# Side-chain replacements in a minibinder against a TonB-like protein

The target was a TonB-like protein from Winogradskyella: MKYSFLVFIVVLSFSLKAQQETFTLTELDSITTKNSKRDKASGIREKDSLNFEIVESVPVYKGCENEIRNKNKKECMNEKVADFFKKNFDTTLPKDSKVPSGKIRIFVTFIVNEEGKVVEGIANGPDTHFENEAIRVLNLLPKLTPGYYKGEPIRFPFSLPLVAVVENENLDLINTTYPVYRGCSKDLSYQETKSCTTEKIMDYIRVSFDYELAERVFPTEISTKFLVEFTINDKGKTEQINVKAHHKAIAIDVINLIKRMPKFKVPGSKDGKPTSTKFSVLMTIRLLS

Starting binder: MFDFIRVRDPDWEIDLPGFDEDDVAFVILAIAFNILFDLIDDDDIDVRVRIPVQRRRDDDGRIIVDIDIDIEARNRRGSSRRRYRARLIFNPRR

Predicted complex (target, then binder):
């Protein structure tokens, strides 16, 4: 069980006199819980007011000591914590994850206690996998300088909205088809189509390759390697051709043979719409001279 | 990519997926405190803060929290008022 009301309410202000009242988290929790019950029972929303006292200092993350203002110390801490998450947070998805590719939002909430230790961390995110990972990373945070009020260290709450970008390849392939090369069946799975199309492209390159040219430029080599990259567009034609080879003449010849490649039987698609597909292969060609 | 988003626009909604009811009050306080730091200037004097909070549960089991932050502050040149509204939407775990 977590203590939902062990946090002090903290006010940031310059050192001038103000008529103020201090509320703890327990007092705020009572106010919010009371309003929730009354809101449902009476159908009336009520507002509560809080007055804050001046806080002498906020917690200081290592490396933020040179920031003079509390606001800047807090911003520096926020950046340090975000950087810490960037370095330590594992974005790997479980194989059966239902989290879609794209941005995920994780809210972390924690206390810096009177000793400067990060405690009572919780996380809210797209699933328990990422929430547990966020809590694990929170527990790795280094000790901070605690916040102070009237010369005494205090419990200080933090909340940070964090965004990560995740890739869920298994979900991304739903409603996706791979380009179908001549000689491949249209009725294959995505992976079977990719395998068939890849092999057919490699066969085309092997048959179309200029072995006489390669033997002239590599007279003592038993093989040559080159990287072929191109896009298969939404009409099934090749474009954006790039070839990296050990000799310029070979790269040019392979570019030209990819340009001459027949139109694909079917382009790739996503959600029923033809789309572009990037293709990349490292070729090894035997030279038997 | 992992990034920190700081929302500085007035009147925004915070979508909190997978909430735990034991934590709601703590999260409300921590988020309200975070917003408050964005609104208070270190140069302000005689700061008065009101934070009306309205909390309700809808038919889907979500907890909706409206936070209305009203700040009266003075500096050498006079008084100023700042207002900020936030809505927290706590989505229950499935």
């Amino acid at each position: 069980m977590k203590y939902s009301f062990l946090v002090f309410i903290v006010v940031l202000s310059f050192s001038l006199k103000a008529q103020q009242e201090t509320f703890t988290l327990t007092e705020l929790d009572s106010i919010t819980t009371k309003n929730s019950k009354r809101d449902k029972a009476s159908g009336i929303r009520e507002k509560d007011s809080l007055n804050f006292e001046i806080v002498e200092s906020v917690p200081v993350y290592k490396g933020c000591e040179n920031e003079i203002r509390n606001k800047n110390k807090k911003e520096c801490m926020n950046e340090k914590v975000a950087d810490f998450f960037k370095k330590n947070f594992d974005t790997t998805l479980p194989k059966d994850s239902k989290v879609p590719s794209g941005k995920i939002r994780i809210f972390v909430t924690f206390i810096v206690n009177e000793e400067g230790k990060v405690v009572e961390g919780i996380a809210n995110g797209p699933d328990t996998h990422f929430e547990n990972e966020a809590i694990r990373v929170l527990n790795l945070l280094p000790k901070l300088t605690p916040g102070y009020y009237k010369g005494e260290p205090i419990r200080f709450p933090f909340s940070l909205p964090l965004v990560a970008v995740v890739e869920n390849e298994n979900l991304d392939l739903i409603n996706t088809t791979y380009p179908v090369y001549r000689g491949c069946s249209k009725d294959l799975s995505y992976q079977e189509t990719k395998s068939c199309t890849t092999e057919k492209i490699m066969d085309y390159i092997r048959v179309s390759f200029d072995y006489e040219l390669a033997e002239r430029v590599f007279p003592t080599e038993i093989s040559t390697k080159f990287l072929v990259e191109f896009t298969i567009n939404d009409k099934g034609k090749t474009e954006q051709i790039n070839v990296k080879a050990h000799h310029k003449a070979i790269a040019i010849d392979v570019i030209n043979l990819i340009k001459r490649m027949p139109k694909f039987k079917v382009p790739g698609s996503k959600d029923g719409k033809p789309t572009s597909t990037k293709f990349s292969v490292l070729m090894t060609i035997r030279l038997l001279s | 990519m992992f990034d920190f988003i700081r929302v500085r626009d007035p009147d925004w909604e915070i979508d909190l997926p997978g909430f735990d009811e034991d934590d709601v009050a703590f999260v409300i306080l921590a988020i309200a405190f975070n917003i408050l730091f964005d609104l208070i200037d270190d140069d302000d004097i005689d700061v008065r803060v009101r934070i009306p909070v309205q909390r309700r549960r809808d038919d889907d089991g979500r907890i909706i929290v409206d936070i209305d932050i009203d700040i009266e502050a003075r500096n050498r040149r006079g008084s100023s008022r700042r207002r900020y509204r936030a809505r927290l939407i706590f989505n229950p775990r499935r």

All structures, and all judgments of stronger, weaker or unchanged binding, were computed rather than measured.

## p.Leu29Glu/p.Arg93Gln

Leu29, in the binder's first helix, lay against target Val7 and Leu28, while loop residue Arg93 formed a salt bridge with target Glu131. Predicted binding was greatly reduced, and the starting binder remained the template. No reliable binding arrangement emerged. Either charging a hydrophobic contact or removing the salt bridge could have been responsible.

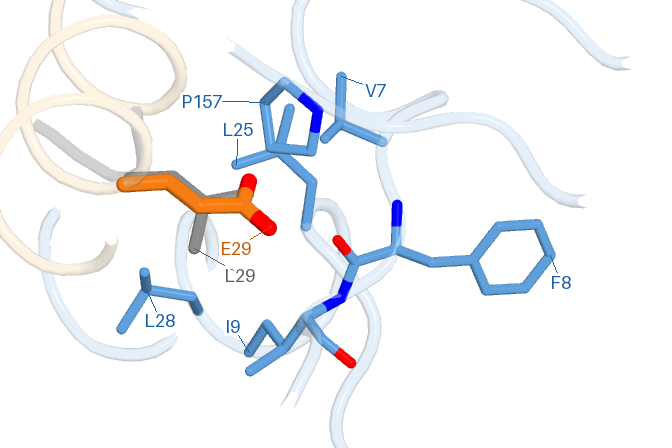
p.Leu29Glu overlaid on the template's pose, old side chain gray and new orange, with target Val7, Leu28 and Pro157 in blue. Dashes in these pictures mark polar contacts in a single prediction; only those that persist from model to model count as bonds in the text.

## p.Val27Ile

Binder Val27, in the same helix, only grazed target Thr109, Ile122 and Asn124. Isoleucine improved predicted binding, and this design became the template. The binder shifted and Ile27 settled against Ile122, its extra carbon probably closing a hydrophobic gap.

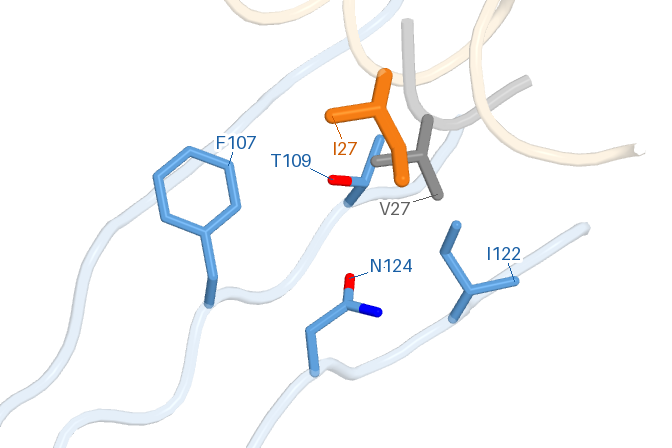
p.Val27Ile with target Thr109, Ile122 and Asn124.

## p.Phe26Ile/p.Ile40Phe

The binder's helical Phe26 rested on target Thr109, Ile111 and Ile122; loop residue Ile40 had no consistent partner. The design came out far behind in the prediction and was dropped. It could not be placed reliably. Isoleucine may have covered the target's strands less well than a broad ring, although neither replacement was tested alone.

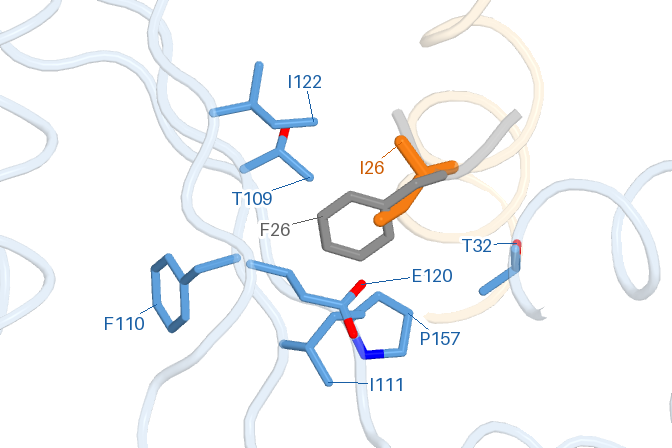
p.Phe26Ile with target Thr109, Ile111 and Ile122.

## p.Leu29Arg/p.Phe33Gln

Along the binder helix, Leu29 touched target Leu28, and Phe33 met target Phe52, Phe156 and Pro157. These replacements were expected to hurt and were not kept. Arg29 contacted Phe52 and hydrogen-bonded to the target's Asn51 backbone, while Gln33 lost Phe156. Polar side chains probably suited this hydrophobic surface less well.

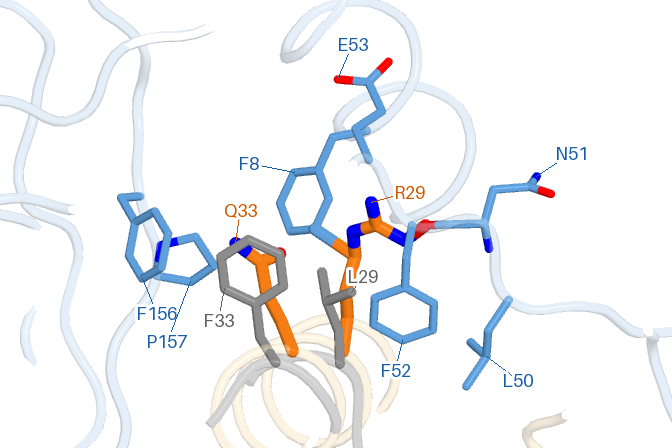
p.Leu29Arg/p.Phe33Gln with target Asn51, Phe52, Phe156 and Pro157.

## p.Ile45Tyr/p.Arg93His

Of these binder loop residues, Ile45 made no lasting target contact and Arg93 paired with target Glu131. Predicted binding fell sharply, so the template stood. The modelled complex was too uncertain to interpret. Mostly neutral histidine would likely weaken the salt bridge, but the tyrosine could also have mattered.

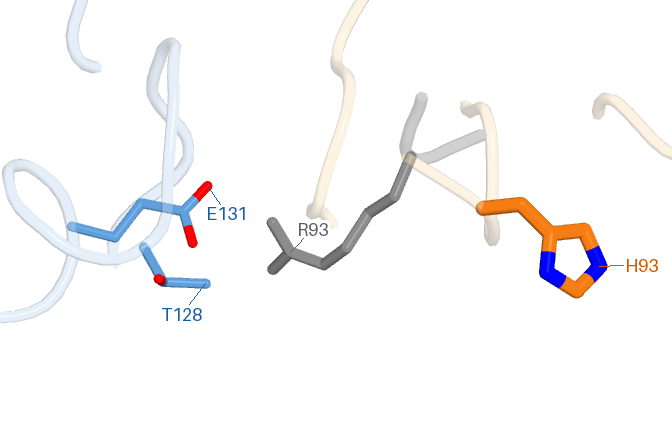
p.Arg93His overlaid on the template's pose, with target Thr128 and Glu131.

## p.Ile45Tyr

Binder Ile45, without a regular target partner, was next replaced alone. This design also finished far behind in the prediction and was discarded. Again no dependable arrangement appeared. Tyrosine was thus sufficient for a large loss, leaving the histidine's effect unknown. Interface contacts offered no explanation; perhaps the binder's own fold was disturbed.

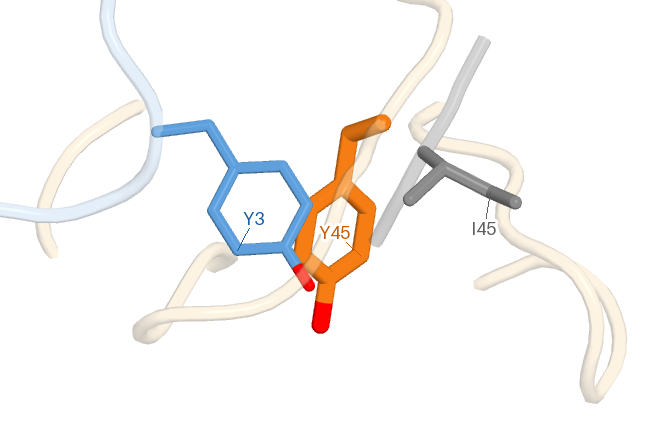
p.Ile45Tyr with target Tyr3.

## p.Asp42Met

Binder loop residue Asp42 lay against target Arg69. Methionine reduced predicted binding and was not retained. It found no stable partner, and the shifted binder lost salt bridges from its Asp43 to target Arg69 and its Arg6 to target Glu75. An acidic side chain probably helped hold this loop beside the positive arginine.

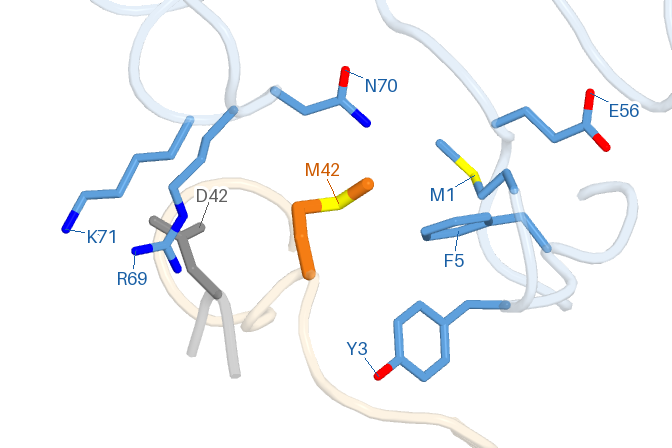
p.Asp42Met with target Arg69, Asn70 and Lys71.

## p.Leu16Phe/p.Ile27Leu

Leu16, in the binder's first strand, contacted target Phe107, and helical Ile27 contacted target Ile122. Predicted binding was essentially unchanged, and the template stayed. Both contacts survived, with Phe16 adding target Asn124 and Leu27 adding target Thr109. These sites seemed to tolerate other hydrophobic shapes, unless opposing effects cancelled.

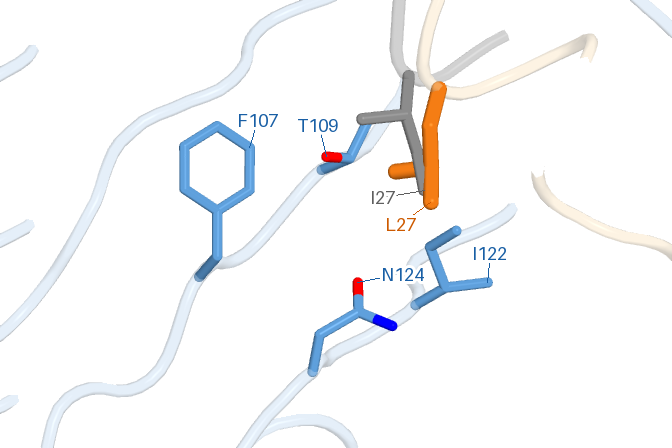
p.Ile27Leu with target Thr109 and Ile122.

## p.Asp23Glu

Asp23, in the binder helix, leaned on target Ile122. Glutamate came out about level in the prediction and was not adopted. The longer side chain kept that contact and hydrogen-bonded to target Asn124, a gain possibly offset by lost packing between binder Asn34 and target Lys74.

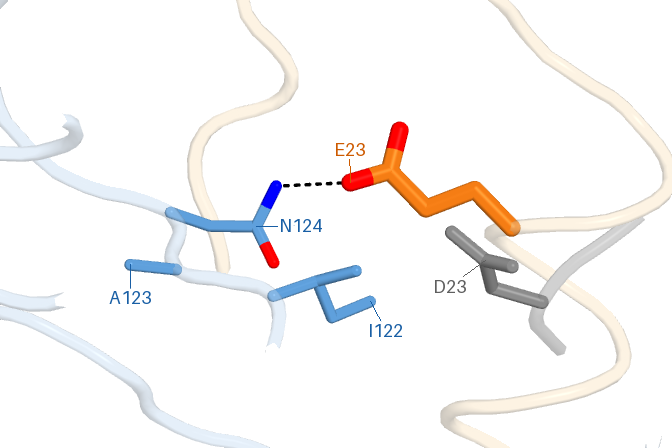
p.Asp23Glu with target Ile122 and Asn124.

## p.Leu16Ile/p.Leu29Tyr

The binder's strand residue Leu16 touched target Phe107, and its helical Leu29 touched target Leu28. Together the replacements improved predicted binding, and both entered the template. Ile16 moved to target Asn124, while Tyr29 kept Leu28 and added target Thr32 and Pro157. A large, uncharged ring plausibly filled this partly hydrophobic space better than leucine, glutamate or arginine, though Ile16 may have contributed.

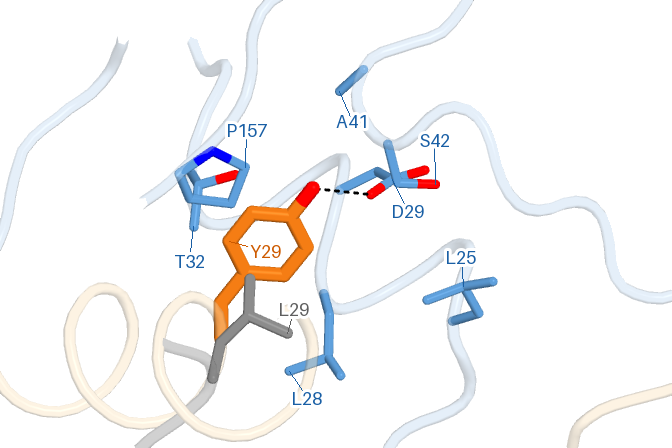
p.Leu29Tyr with target Leu28, Thr32 and Pro157.

## p.Arg55Ala/p.Arg57Gln

Neither arginine, both in the binder's third strand, engaged the target consistently. The design fell behind in the prediction and was set aside. Ala55 met target Leu6, and Gln57 brushed target Phe5. The cost may have arisen elsewhere: as the binder moved, its Asn34 lost a hydrogen bond to target Lys74, and its Asp42 a salt bridge to target Arg69.

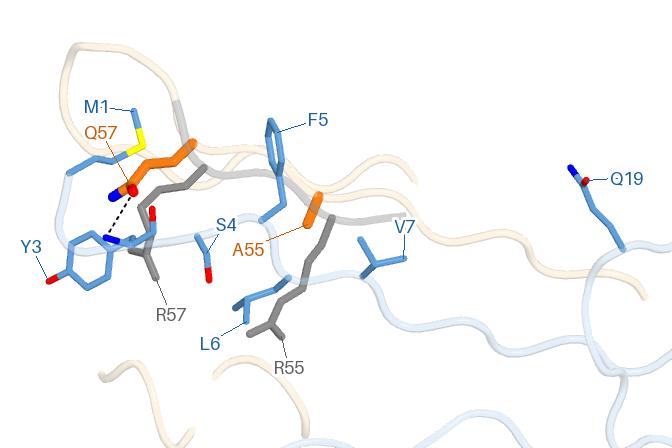
p.Arg55Ala/p.Arg57Gln with target Phe5 and Leu6.

## p.Ala30Gly

Ala30, in the binder helix, made only glancing contact with target Thr109, Pro157, Phe158 and Ser159. Glycine was expected to hurt severely and was rejected. Only faint contacts with Pro157 and Ser159 remained. Removing the methyl group may have left a cavity, and glycine's flexibility may have loosened the helix.

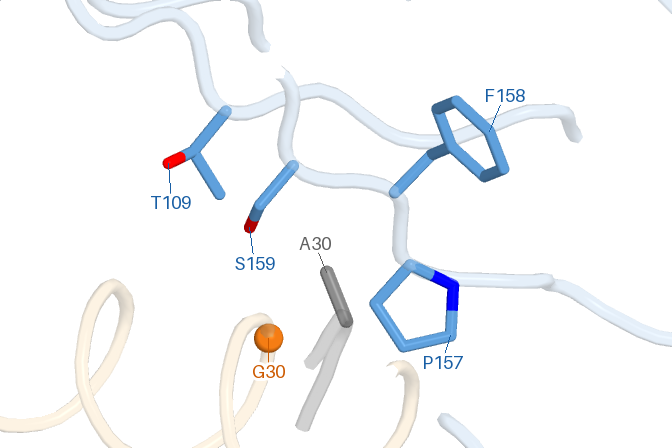
p.Ala30Gly with target Thr109, Pro157, Phe158 and Ser159.

## p.Pro17Asp/p.Val53Ile

Pro17, in the binder's first strand, sat against target Asn124 and Gly125. Val53, in its third, touched target Phe23 and shared a backbone hydrogen bond with target Glu21. Predicted binding held about steady, leaving the template in place. Asp17 formed a salt bridge with target Arg105 and a backbone hydrogen bond with Gly125, whereas Ile53 merely skimmed target Leu28. Gains and losses may have balanced.

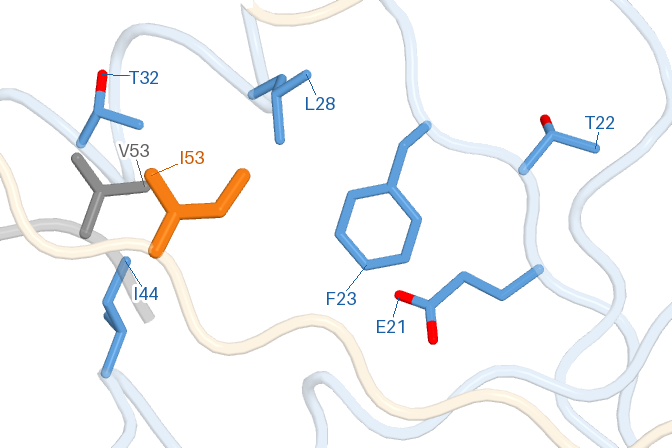
p.Val53Ile with target Glu21, Phe23 and Leu28.

## p.Pro17Tyr/p.Arg50Tyr

Binder Pro17 contacted target Asn124 and Gly125; Arg50, in the second strand, had no persistent partner. Predicted binding was reduced, and neither tyrosine was kept. Tyr17 traded proline's packing for a backbone hydrogen bond with Gly125, and Tyr50 reached target Gly43 and Ile44. These contacts did not clearly explain the decline.

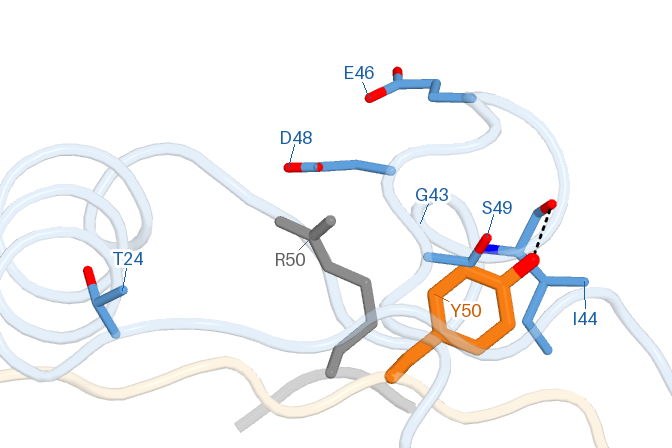
p.Arg50Tyr with target Gly43 and Ile44.

## p.Val53Ala

Binder strand residue Val53 touched target Phe23 and bonded to the target's Glu21 backbone. Alanine made little difference to predicted binding, so valine stayed. Ala53 kept Phe23 but lost the hydrogen bond, suggesting that neither this bond nor valine's bulk was essential.

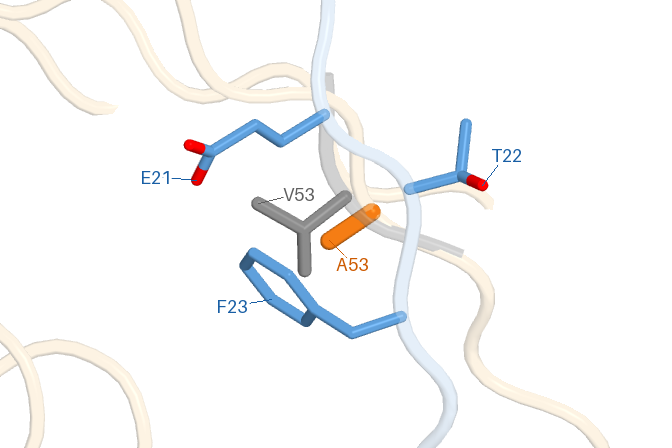
p.Val53Ala with target Glu21 and Phe23.

## p.Asp20Arg/p.Phe37Ile

Binder loop residue Asp20 lacked a regular partner, while helical Phe37 contacted target Val58, Asn70, Lys74 and Phe156. This design came out ahead in the prediction and became the template. Arg20 remained unengaged, and Ile37 kept only Lys74 and Phe156. The smaller side chain may have let the helix settle better, or the charge reversal may have acted indirectly; the contacts did not settle this.

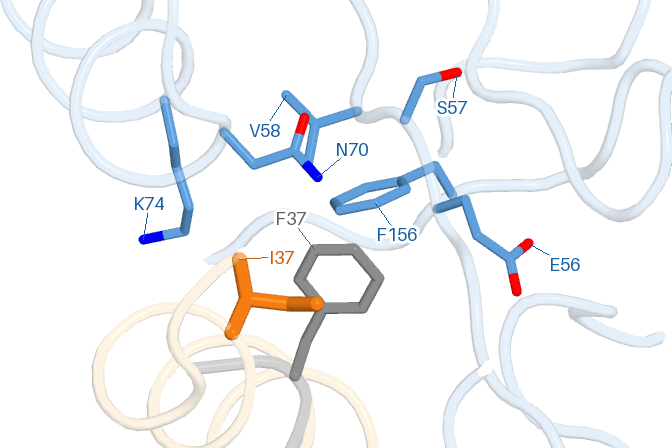
p.Phe37Ile with target Val58, Asn70, Lys74 and Phe156.

## What the predictions favored

The best design carried p.Leu16Ile/p.Asp20Arg/p.Val27Ile/p.Leu29Tyr/p.Phe37Ile. Its interface was confidently modelled, and its predicted binding was greatly improved over the start.

Final binder: MFDFIRVRDPDWEIDIPGFREDDVAFIIYAIAFNILIDLIDDDDIDVRVRIPVQRRRDDDGRIIVDIDIDIEARNRRGSSRRRYRARLIFNPRR

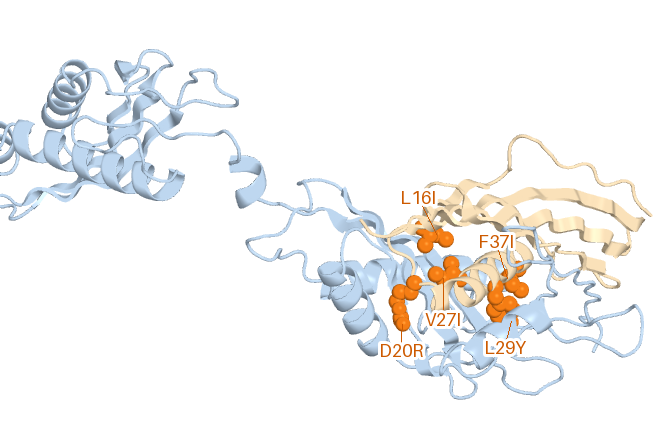
The final complex, with the target pale blue, the binder pale orange and the replaced side chains as orange spheres.

The predictions favored a binder helix with a largely hydrophobic face. Its Phe26 and Ile27 met the target strands around Ile122, while its Tyr29, Phe33 and Ile37 covered the region around target Phe156 and Pro157. Single replacements supported isoleucine over valine at 27 and alanine over glycine at 30. Evidence for aromatic rings at 26, 29 and 33, and for isoleucine at 37, came only from paired replacements.

Beside this helix, the binder's nonpolar Ile14, Ile16 and Pro17 covered target Phe107, Asn124 and Gly125. Complementary charges completed the modelled interface: binder Asp23 met target Arg38, binder Asp38 met target Lys74, binder Asp41 through Asp43 gathered at target Arg69, and binder Arg93 met target Glu131.

The predictions disfavored glycine at binder position 30, methionine at 42 and tyrosine at 45 and, less certainly, a charge at 29 or loss of the rings at 26 and 33. Even positions with little direct target contact could be costly to change.